Side-chain changes in a minibinder for ribosomal protein bS6

The target is small ribosomal subunit protein bS6 from Gammaproteobacteria.

Target sequence: MKHYEIVFLVHPDRKNQLATMIQNYKKIIESDGGQIHRLEDWGKRQLAYLINKVHKANYSLMNIECTKDALNKLTTSFRFNDAIIRYLIIKVNEPITAMSSILNKEQDLKKLPKINKYENKN

Starting binder sequence: SSFSPEEERAIYLSMIAFRLMRRAQENAGEGSRRVRVRIRPDYRPPGSEEDFGDPVFEIVASDESLENIREALKELGAEVEIEELQ

Structure prediction before any mutation:
């Protein structure tokens, strides 16, 4: 199994669905022997860019351990859920301890439009 | 649908700022302060200024973590406003 850090942004009008979403994600992760190590809900906050006239989103984070198959199912669930505005899945080998390691990944992404860390909506 | 590189960068900035805030709060210890952190992107493409916003987070963080946040987000093209909370 491998470890992931996942940030996902939920449409503020769909926050009432968040608990159901989390239960579904938990089932997917745990059905293959995985585990949610951390789950954080930071509430509604403004976005740096408005998506489809939505200027706020519910910011949620989880750290998980799961199989590749469970991750694929989870990613599919994110893609087909219209309550998810955007998500970011990062494989982690250990807890990120230095903020500079986050910055290094962002420098790699300064070369947009090449998308490499996102799942595109299909 | 697709976004321009600037739009994609701003959306990604929101998610990276969140990760930085979580990390700073996780590292909070004795002497940490409760603060409001506002992230203000430096650049907004002409004609799209109204489509950009300022993410705001309330965290407990050390002065060292707050300076690291400021430096990291400056590298990503954002200024950080920090206000101590009671």
């Amino acid at each position: 199994m491998k470890h992931y850090e996942i940030v996902f942004l939920v449409h503020p009008d769909r926050k009432n669905q968040l608990a159901t979403m989390i239960q579904n994600y938990k089932k997917i992760i745990e059905s293959d022997g995985g585990q949610i190590h951390r789950l954080e809900d930071w509430g509604k906050r403004q976005l740096a860019y408005l998506i489809n006239k939505v200027h706020k989103a519910n910011y949620s984070l989880m750290n998980i351990e799961c199989t590749k198959d469970a991750l694929n199912k989870l990613t599919t669930s994110f893609r087909f859920n219209d309550a998810i505005i955007r998500y970011l899945i990062i494989k982690v080998n250990e807890p990120i301890t230095a903020m500079s390691s986050i910055l290094n990944k962002e420098q790699d992404l300064k070369k947009l439009p090449k998308i490499n860390k996102y799942e595109n909506k299909n | 649908s697709s976004f321009s590189p600037e739009e994609e960068r701003a959306i990604y900035l929101s998610m990276i700022a969140f990760r930085l805030m979580r990390r700073a709060q996780e590292n909070a210890g004795e002497g940490s302060r409760r603060v409001r952190v506002r992230i203000r992107p430096d650049y907004r493409p002409p004609g799209s200024e109204e489509d950009f916003g300022d993410p705001v987070f309330e965290i407990v963080a050390s002065d060292e973590s707050l300076e690291n946040i400021r430096e990291a987000l400056k590298e990503l093209g954002a200024e950080v406003e920090i206000e101590e909370l009671q």

All structures and binding effects here are computed predictions that only experiments could confirm.

Problem: What does glutamate in place of Phe52, in a binder loop, do to the starting design?

Solution: This variant is predicted to bind far more tightly. Phe52 rests against target Tyr49, whereas glutamate only grazes target Gln46, Tyr49 and His55. Binder Gly53 gains a backbone hydrogen bond with Tyr49, and binder Ile16 reaches target Glu106. Removing the ring may let the loop settle closer. The variant becomes the template, the best design so far and the base for further changes.

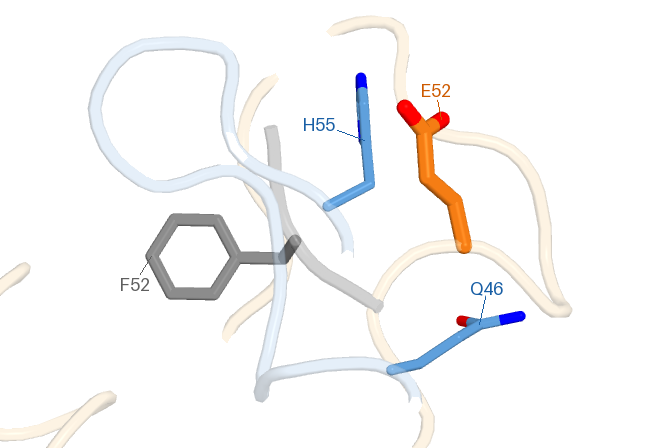
Glutamate (orange) in place of Phe52 (gray), with target Gln46 and His55 in blue. In every panel, a dashed line is a polar contact in that particular model; the text goes by what most predictions agree on, which may be fewer bonds.

Problem: How does the same loop take tyrosine in place of Pro55?

Solution: The modelled interaction gets weaker, so proline stays. Tyrosine keeps contact with target Leu47 and Ala48 and hydrogen-bonds to the Ala48 backbone, but loses target Gln46. The binder also shifts, trading contacts along its first helix. Proline's rigidity may hold the loop in a useful shape.

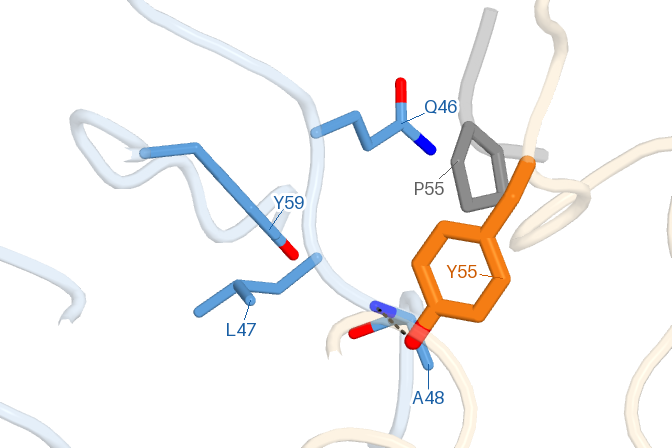
Tyrosine in place of Pro55, with target Gln46, Leu47, Ala48 and Tyr59.

Problem: What about phenylalanine in place of Glu26, on the binder's first helix?

Solution: Predicted binding weakens, and the template keeps Glu26. The ring lies against target Arg38 and Met99, but that apparently does not repay the loss of glutamate's salt bridge to Arg38 and of contacts elsewhere.

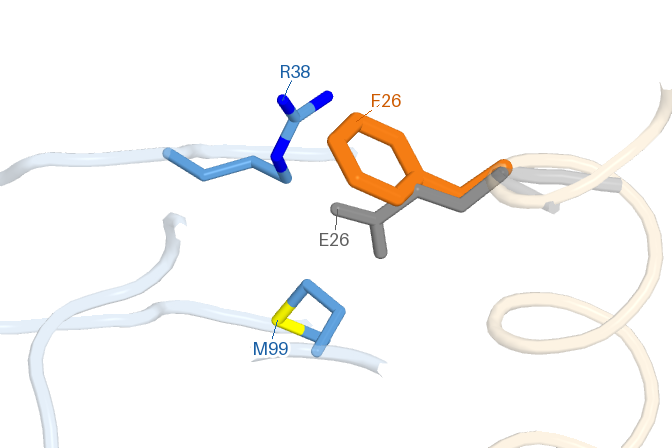
Phenylalanine in place of Glu26, with target Arg38 and Met99.

Problem: What happens with serine in place of Arg22 on the first helix, plus valine in place of Ile59 on the second strand?

Solution: The modelled interaction gets stronger, and both changes enter the template. Arg22 forms a salt bridge with target Glu40 and touches target Trp42 and Leu61, but puts positive charge beside target Arg38. Serine hydrogen-bonds to both Arg38 and Glu40, plausibly relieving repulsion. Valine touches Trp42 as isoleucine does. This variant alone cannot divide the credit.

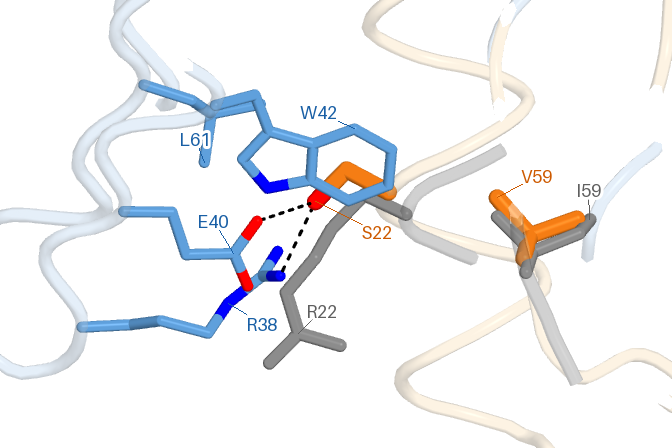
Serine in place of Arg22 and valine in place of Ile59, with target Arg38, Glu40, Trp42 and Leu61.

Problem: What if the binder has arginine back in place of Ser22, while Val59 stays?

Solution: It is predicted to bind far more weakly, so serine remains. Arginine recovers its salt bridge to target Glu40, but again sits near the like charge of target Arg38. With only position 22 changed, this points to serine as the source of the previous gain.

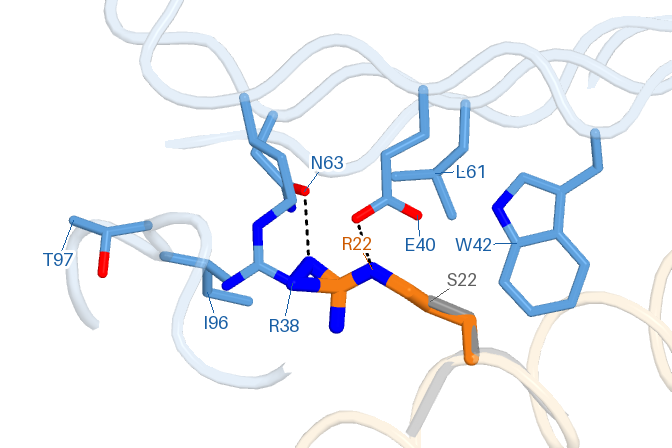
Arginine in place of Ser22, with target residues including Arg38, Glu40, Trp42 and Asn63.

Problem: Does glutamine in place of Ser48, in a binder loop, make a difference?

Solution: Predicted binding is about the same, and the template stands. Serine has no lasting target contact, while glutamine touches target Leu50 and hydrogen-bonds to its backbone. Binder Gly53 loses a hydrogen bond to target Gln46, which may cancel the gain.

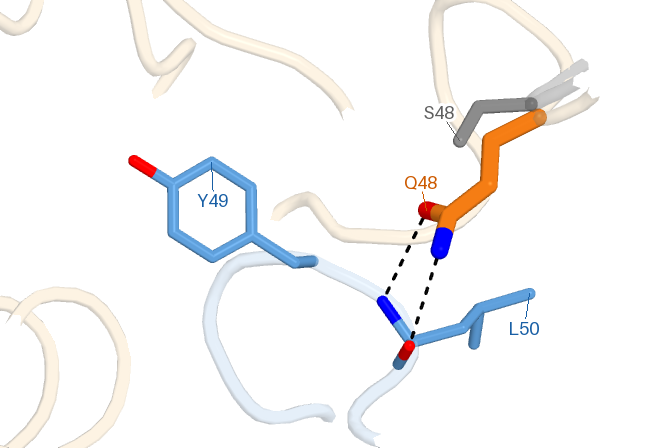
Glutamine in place of Ser48, with target Tyr49 and Leu50.

Problem: How does the first helix fare with tyrosine in place of Ser14?

Solution: The modelled interaction gets much weaker, and the change is dropped. Serine hydrogen-bonds to the backbone of target Ala48 and sits against target Tyr59. The variant cannot be placed reliably on the target, so its contacts are unknown, but a large ring probably overfills this space.

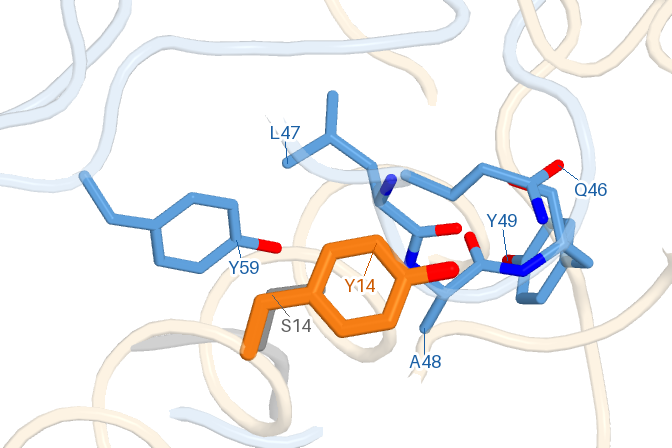
Tyrosine in place of Ser14, overlaid on the template's pose, with target residues including Ala48 and Tyr59.

Problem: What follows from serine in place of Pro41 on the binder's first strand, with glutamine in place of Tyr43 in the next loop?

Solution: The variant is predicted to bind more weakly, so neither change is kept. Pro41 touches target Ala48 and Tyr49, and Tyr43 also leans on Tyr49. Neither replacement holds a contact. Lost packing around Tyr49 is a likely cause, though the two effects cannot be separated.

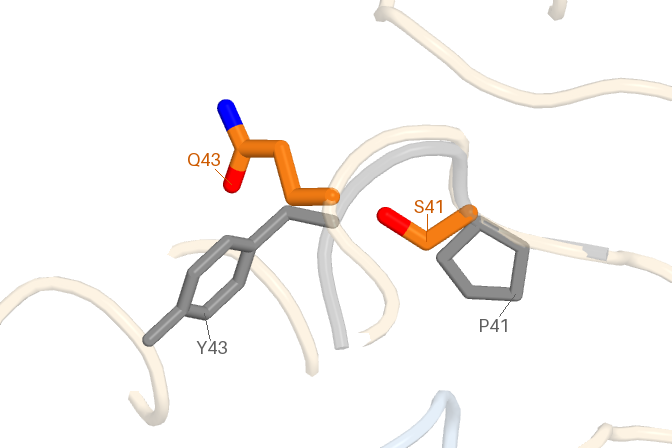
Serine in place of Pro41 and glutamine in place of Tyr43, with no target residue near enough to draw.

Problem: What does asparagine in place of Gln86, the binder's last residue, do?

Solution: The modelled interaction is essentially unchanged, and Gln86 stays. Neither amide makes steady contact with the target.

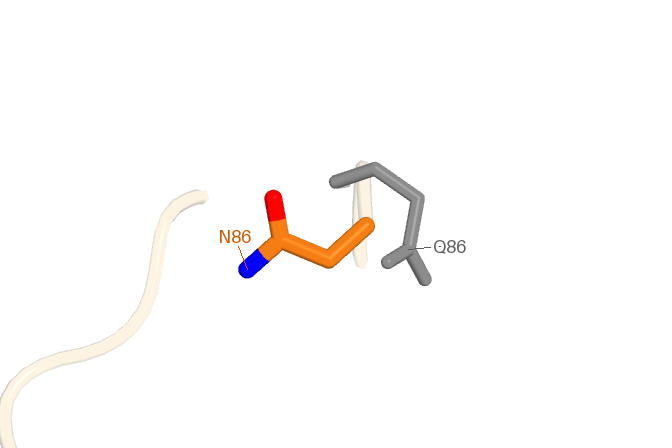
Asparagine in place of Gln86, with no target residue in drawing range.

Problem: What comes of reversing a binder loop's charge, with arginine in place of Asp51?

Solution: Predicted binding holds level, and the template keeps Asp51. Either side chain only brushes target Gln46, suggesting that charge matters little here. Binder Glu52 gains a backbone hydrogen bond to Gln46, while binder Pro41 loses touch with target Ala48.

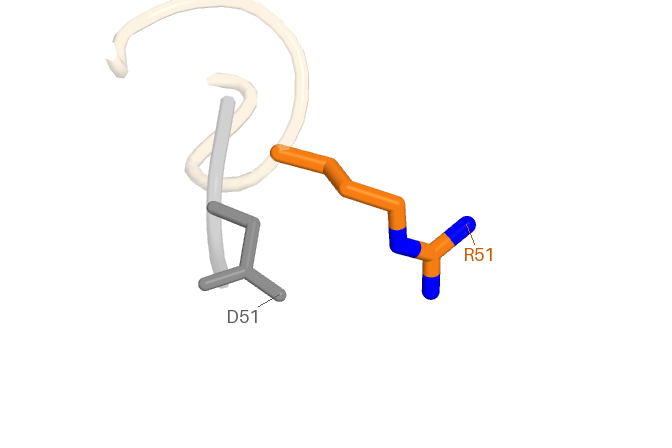
Arginine in place of Asp51, with no target residue close enough to show.

Problem: How does the binder do with alanine in place of Ser14 and phenylalanine back in place of Glu52?

Solution: It is predicted to bind much more weakly, and both changes are discarded. The variant has no dependable modelled position. Alanine lacks the hydroxyl that bonds to target Ala48, and phenylalanine undoes the earlier gain from a glutamate that now just skims target Gln46 and Leu50. Either or both could be responsible.

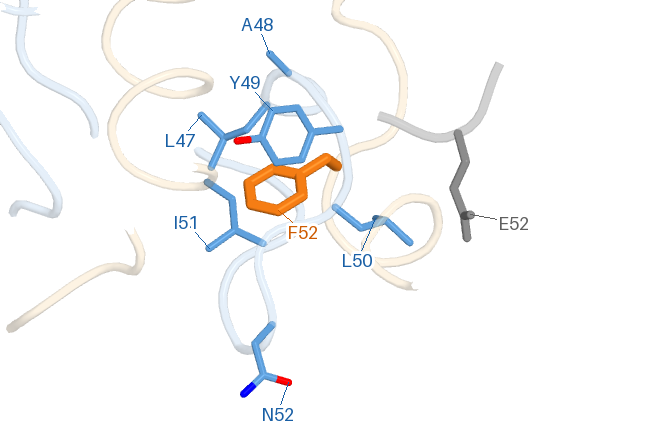
Phenylalanine in place of Glu52, overlaid on the template's pose, with target Leu47 through Asn52.

Problem: What about phenylalanine in place of Glu75, on the binder's second helix?

Solution: Computed binding hardly moves, so Glu75 stays. Glutamate grazes target Leu109, and the ring finds no steady partner. Binder Ala72 picks up target Leu103, while binder Pro41 loses target Ala48.

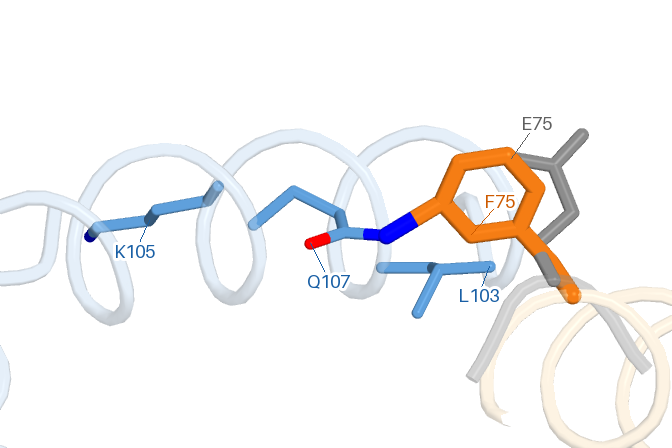
Phenylalanine in place of Glu75, with target Leu103, Lys105 and Gln107.

Problem: What is the effect of serine in place of Arg19, on the first helix?

Solution: The modelled interaction gets far weaker, and arginine is retained. Arg19 forms a salt bridge with target Glu5 and lies against target Ile90. Serine manages only a hydrogen bond to Glu5, and the binder shifts. Unlike position 22, this site seems to reward arginine's charge and reach.

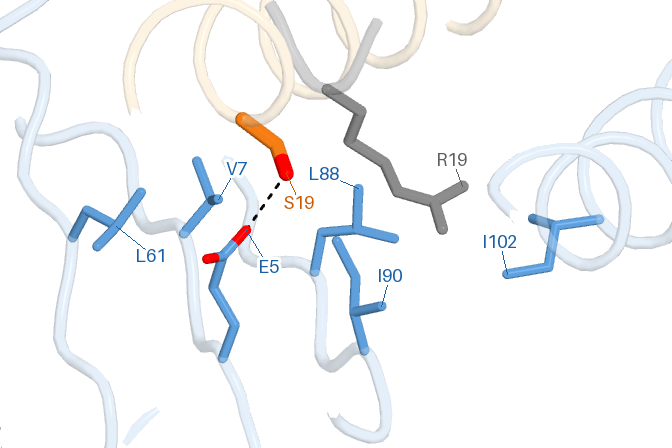
Serine in place of Arg19, with target residues including Glu5, Val7 and Ile90.

Problem: What happens with glutamate in place of Tyr12 on the first helix, together with phenylalanine in place of Tyr43 in a binder loop?

Solution: Predicted binding weakens sharply, leaving the template as it is. Glutamate gains a salt bridge to target Arg86 but gives up tyrosine's contacts with target Leu88 and Leu112. At position 43, packing against target Tyr49 fades to a light touch. The lost packing may outweigh the new charge pair, but neither change is tested alone.

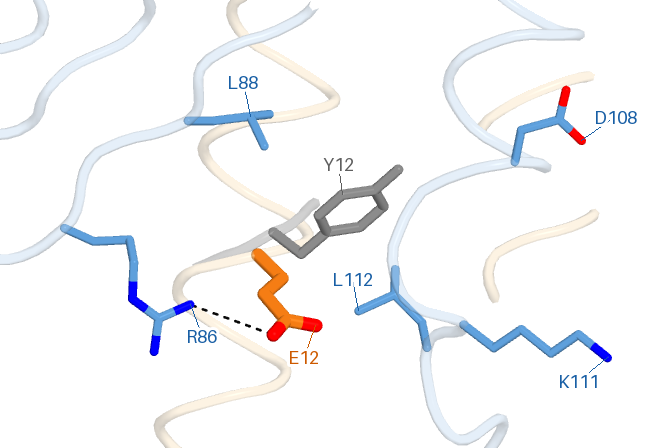
Glutamate in place of Tyr12, with target residues including Arg86, Leu88 and Leu112.

Problem: How does the middle of the first helix take leucine in place of Phe18?

Solution: The variant is predicted to bind far more weakly, so Phe18 stays. Its ring nestles among target Val7, Trp42, Tyr59, Ser60 and Leu61. With leucine, no trustworthy arrangement of the complex emerges. A smaller, branched side chain probably fills this pocket poorly.

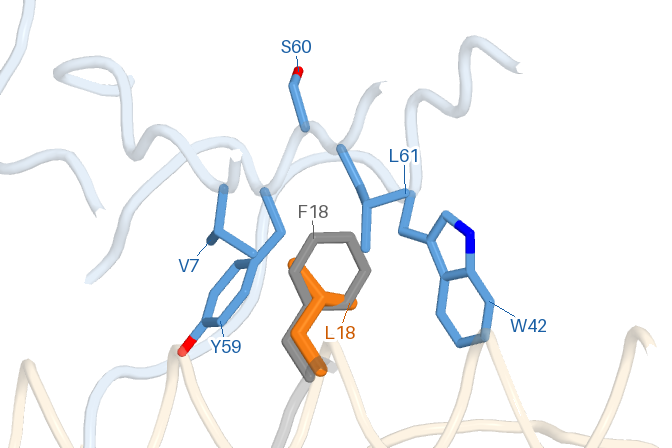
Leucine in place of Phe18, overlaid on the template's pose, with target Val7, Trp42, Tyr59, Ser60 and Leu61.

Problem: And leucine in place of Ile11, earlier on that helix?

Solution: This variant is predicted to bind more tightly and becomes the template. Isoleucine touches target Arg86, while leucine also reaches target Leu47 and Ile85. Binder Asp54 gains a backbone hydrogen bond to target Gln46 too. Moving the side chain's branch outward seems to improve the nonpolar fit.

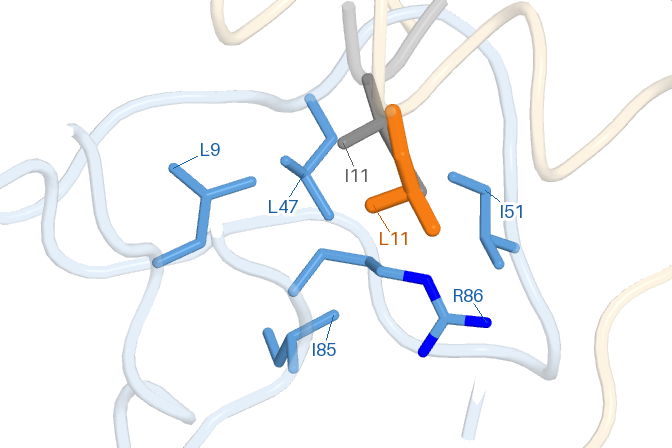
Leucine in place of Ile11, with target residues including Leu47, Ile85 and Arg86.

Problem: What does tyrosine in place of Phe18 do to the binder?

Solution: The modelled interaction gets much weaker, and phenylalanine is kept. The variant's placement is too uncertain to read contacts from. The largely nonpolar pocket around Phe18 may have no room or partner for a hydroxyl. Together with the leucine result, this suggests a close fit to phenylalanine.

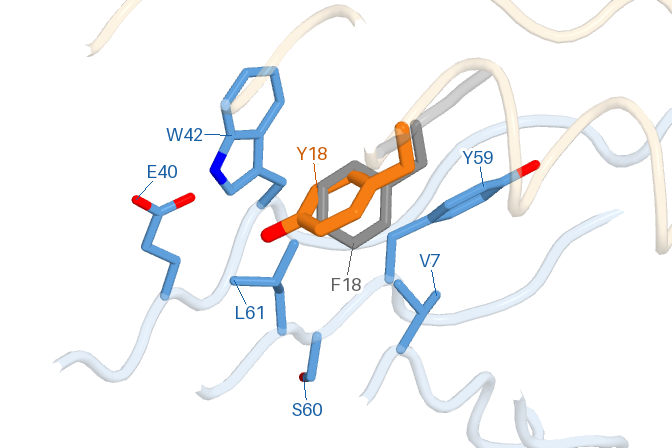
Tyrosine in place of Phe18, overlaid on the template's pose, with target residues including Val7, Trp42 and Leu61.

The best design overall carries leucine in place of Ile11, serine in place of Arg22, glutamate in place of Phe52 and valine in place of Ile59. It is predicted to bind far more tightly than the starting design, and its interface is modelled with confidence.

Final binder sequence: SSFSPEEERALYLSMIAFRLMSRAQENAGEGSRRVRVRIRPDYRPPGSEEDEGDPVFEVVASDESLENIREALKELGAEVEIEELQ

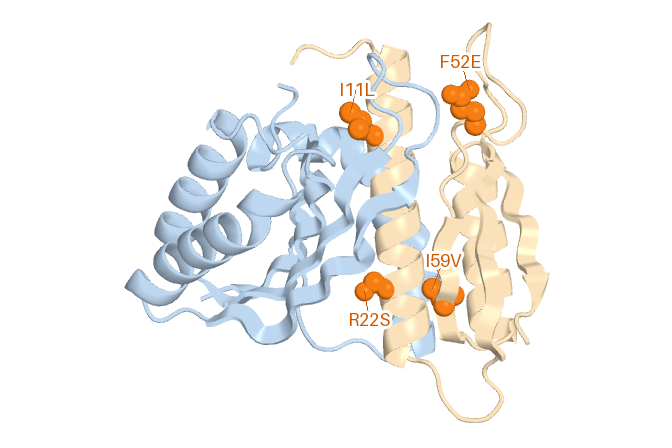
The final complex, with the target pale blue, the binder pale orange and the changed side chains as orange spheres.

The predictions favor a binder whose first helix lays well-fitted nonpolar side chains on the target. Phe18 fills the pocket by target Val7, Trp42, Tyr59 and Leu61, and Leu11 meets target Leu47 and Ile85. Binder Tyr12 and Met15 cover target Leu88, though neither is tested alone. The helix's polar positions each have their own preference: a small serine at 14 for the backbone of target Ala48, arginine at 19 for target Glu5, neutral serine at 22 for target Glu40, and glutamate at 26 for target Arg38.

Beside the helix, the predictions favor glutamate over phenylalanine at binder position 52 and proline at 55, in a loop whose backbone bonds to target Gln46 and Tyr49. Packing from binder Pro41 and Tyr43 onto Tyr49 probably helps, while the changes tried at binder positions 48, 51, 75 and 86 make little difference. For tight predicted binding, avoid bulk at 14, leucine or tyrosine at 18, arginine at 22, and changes that give up the salt bridges at 19 and 26.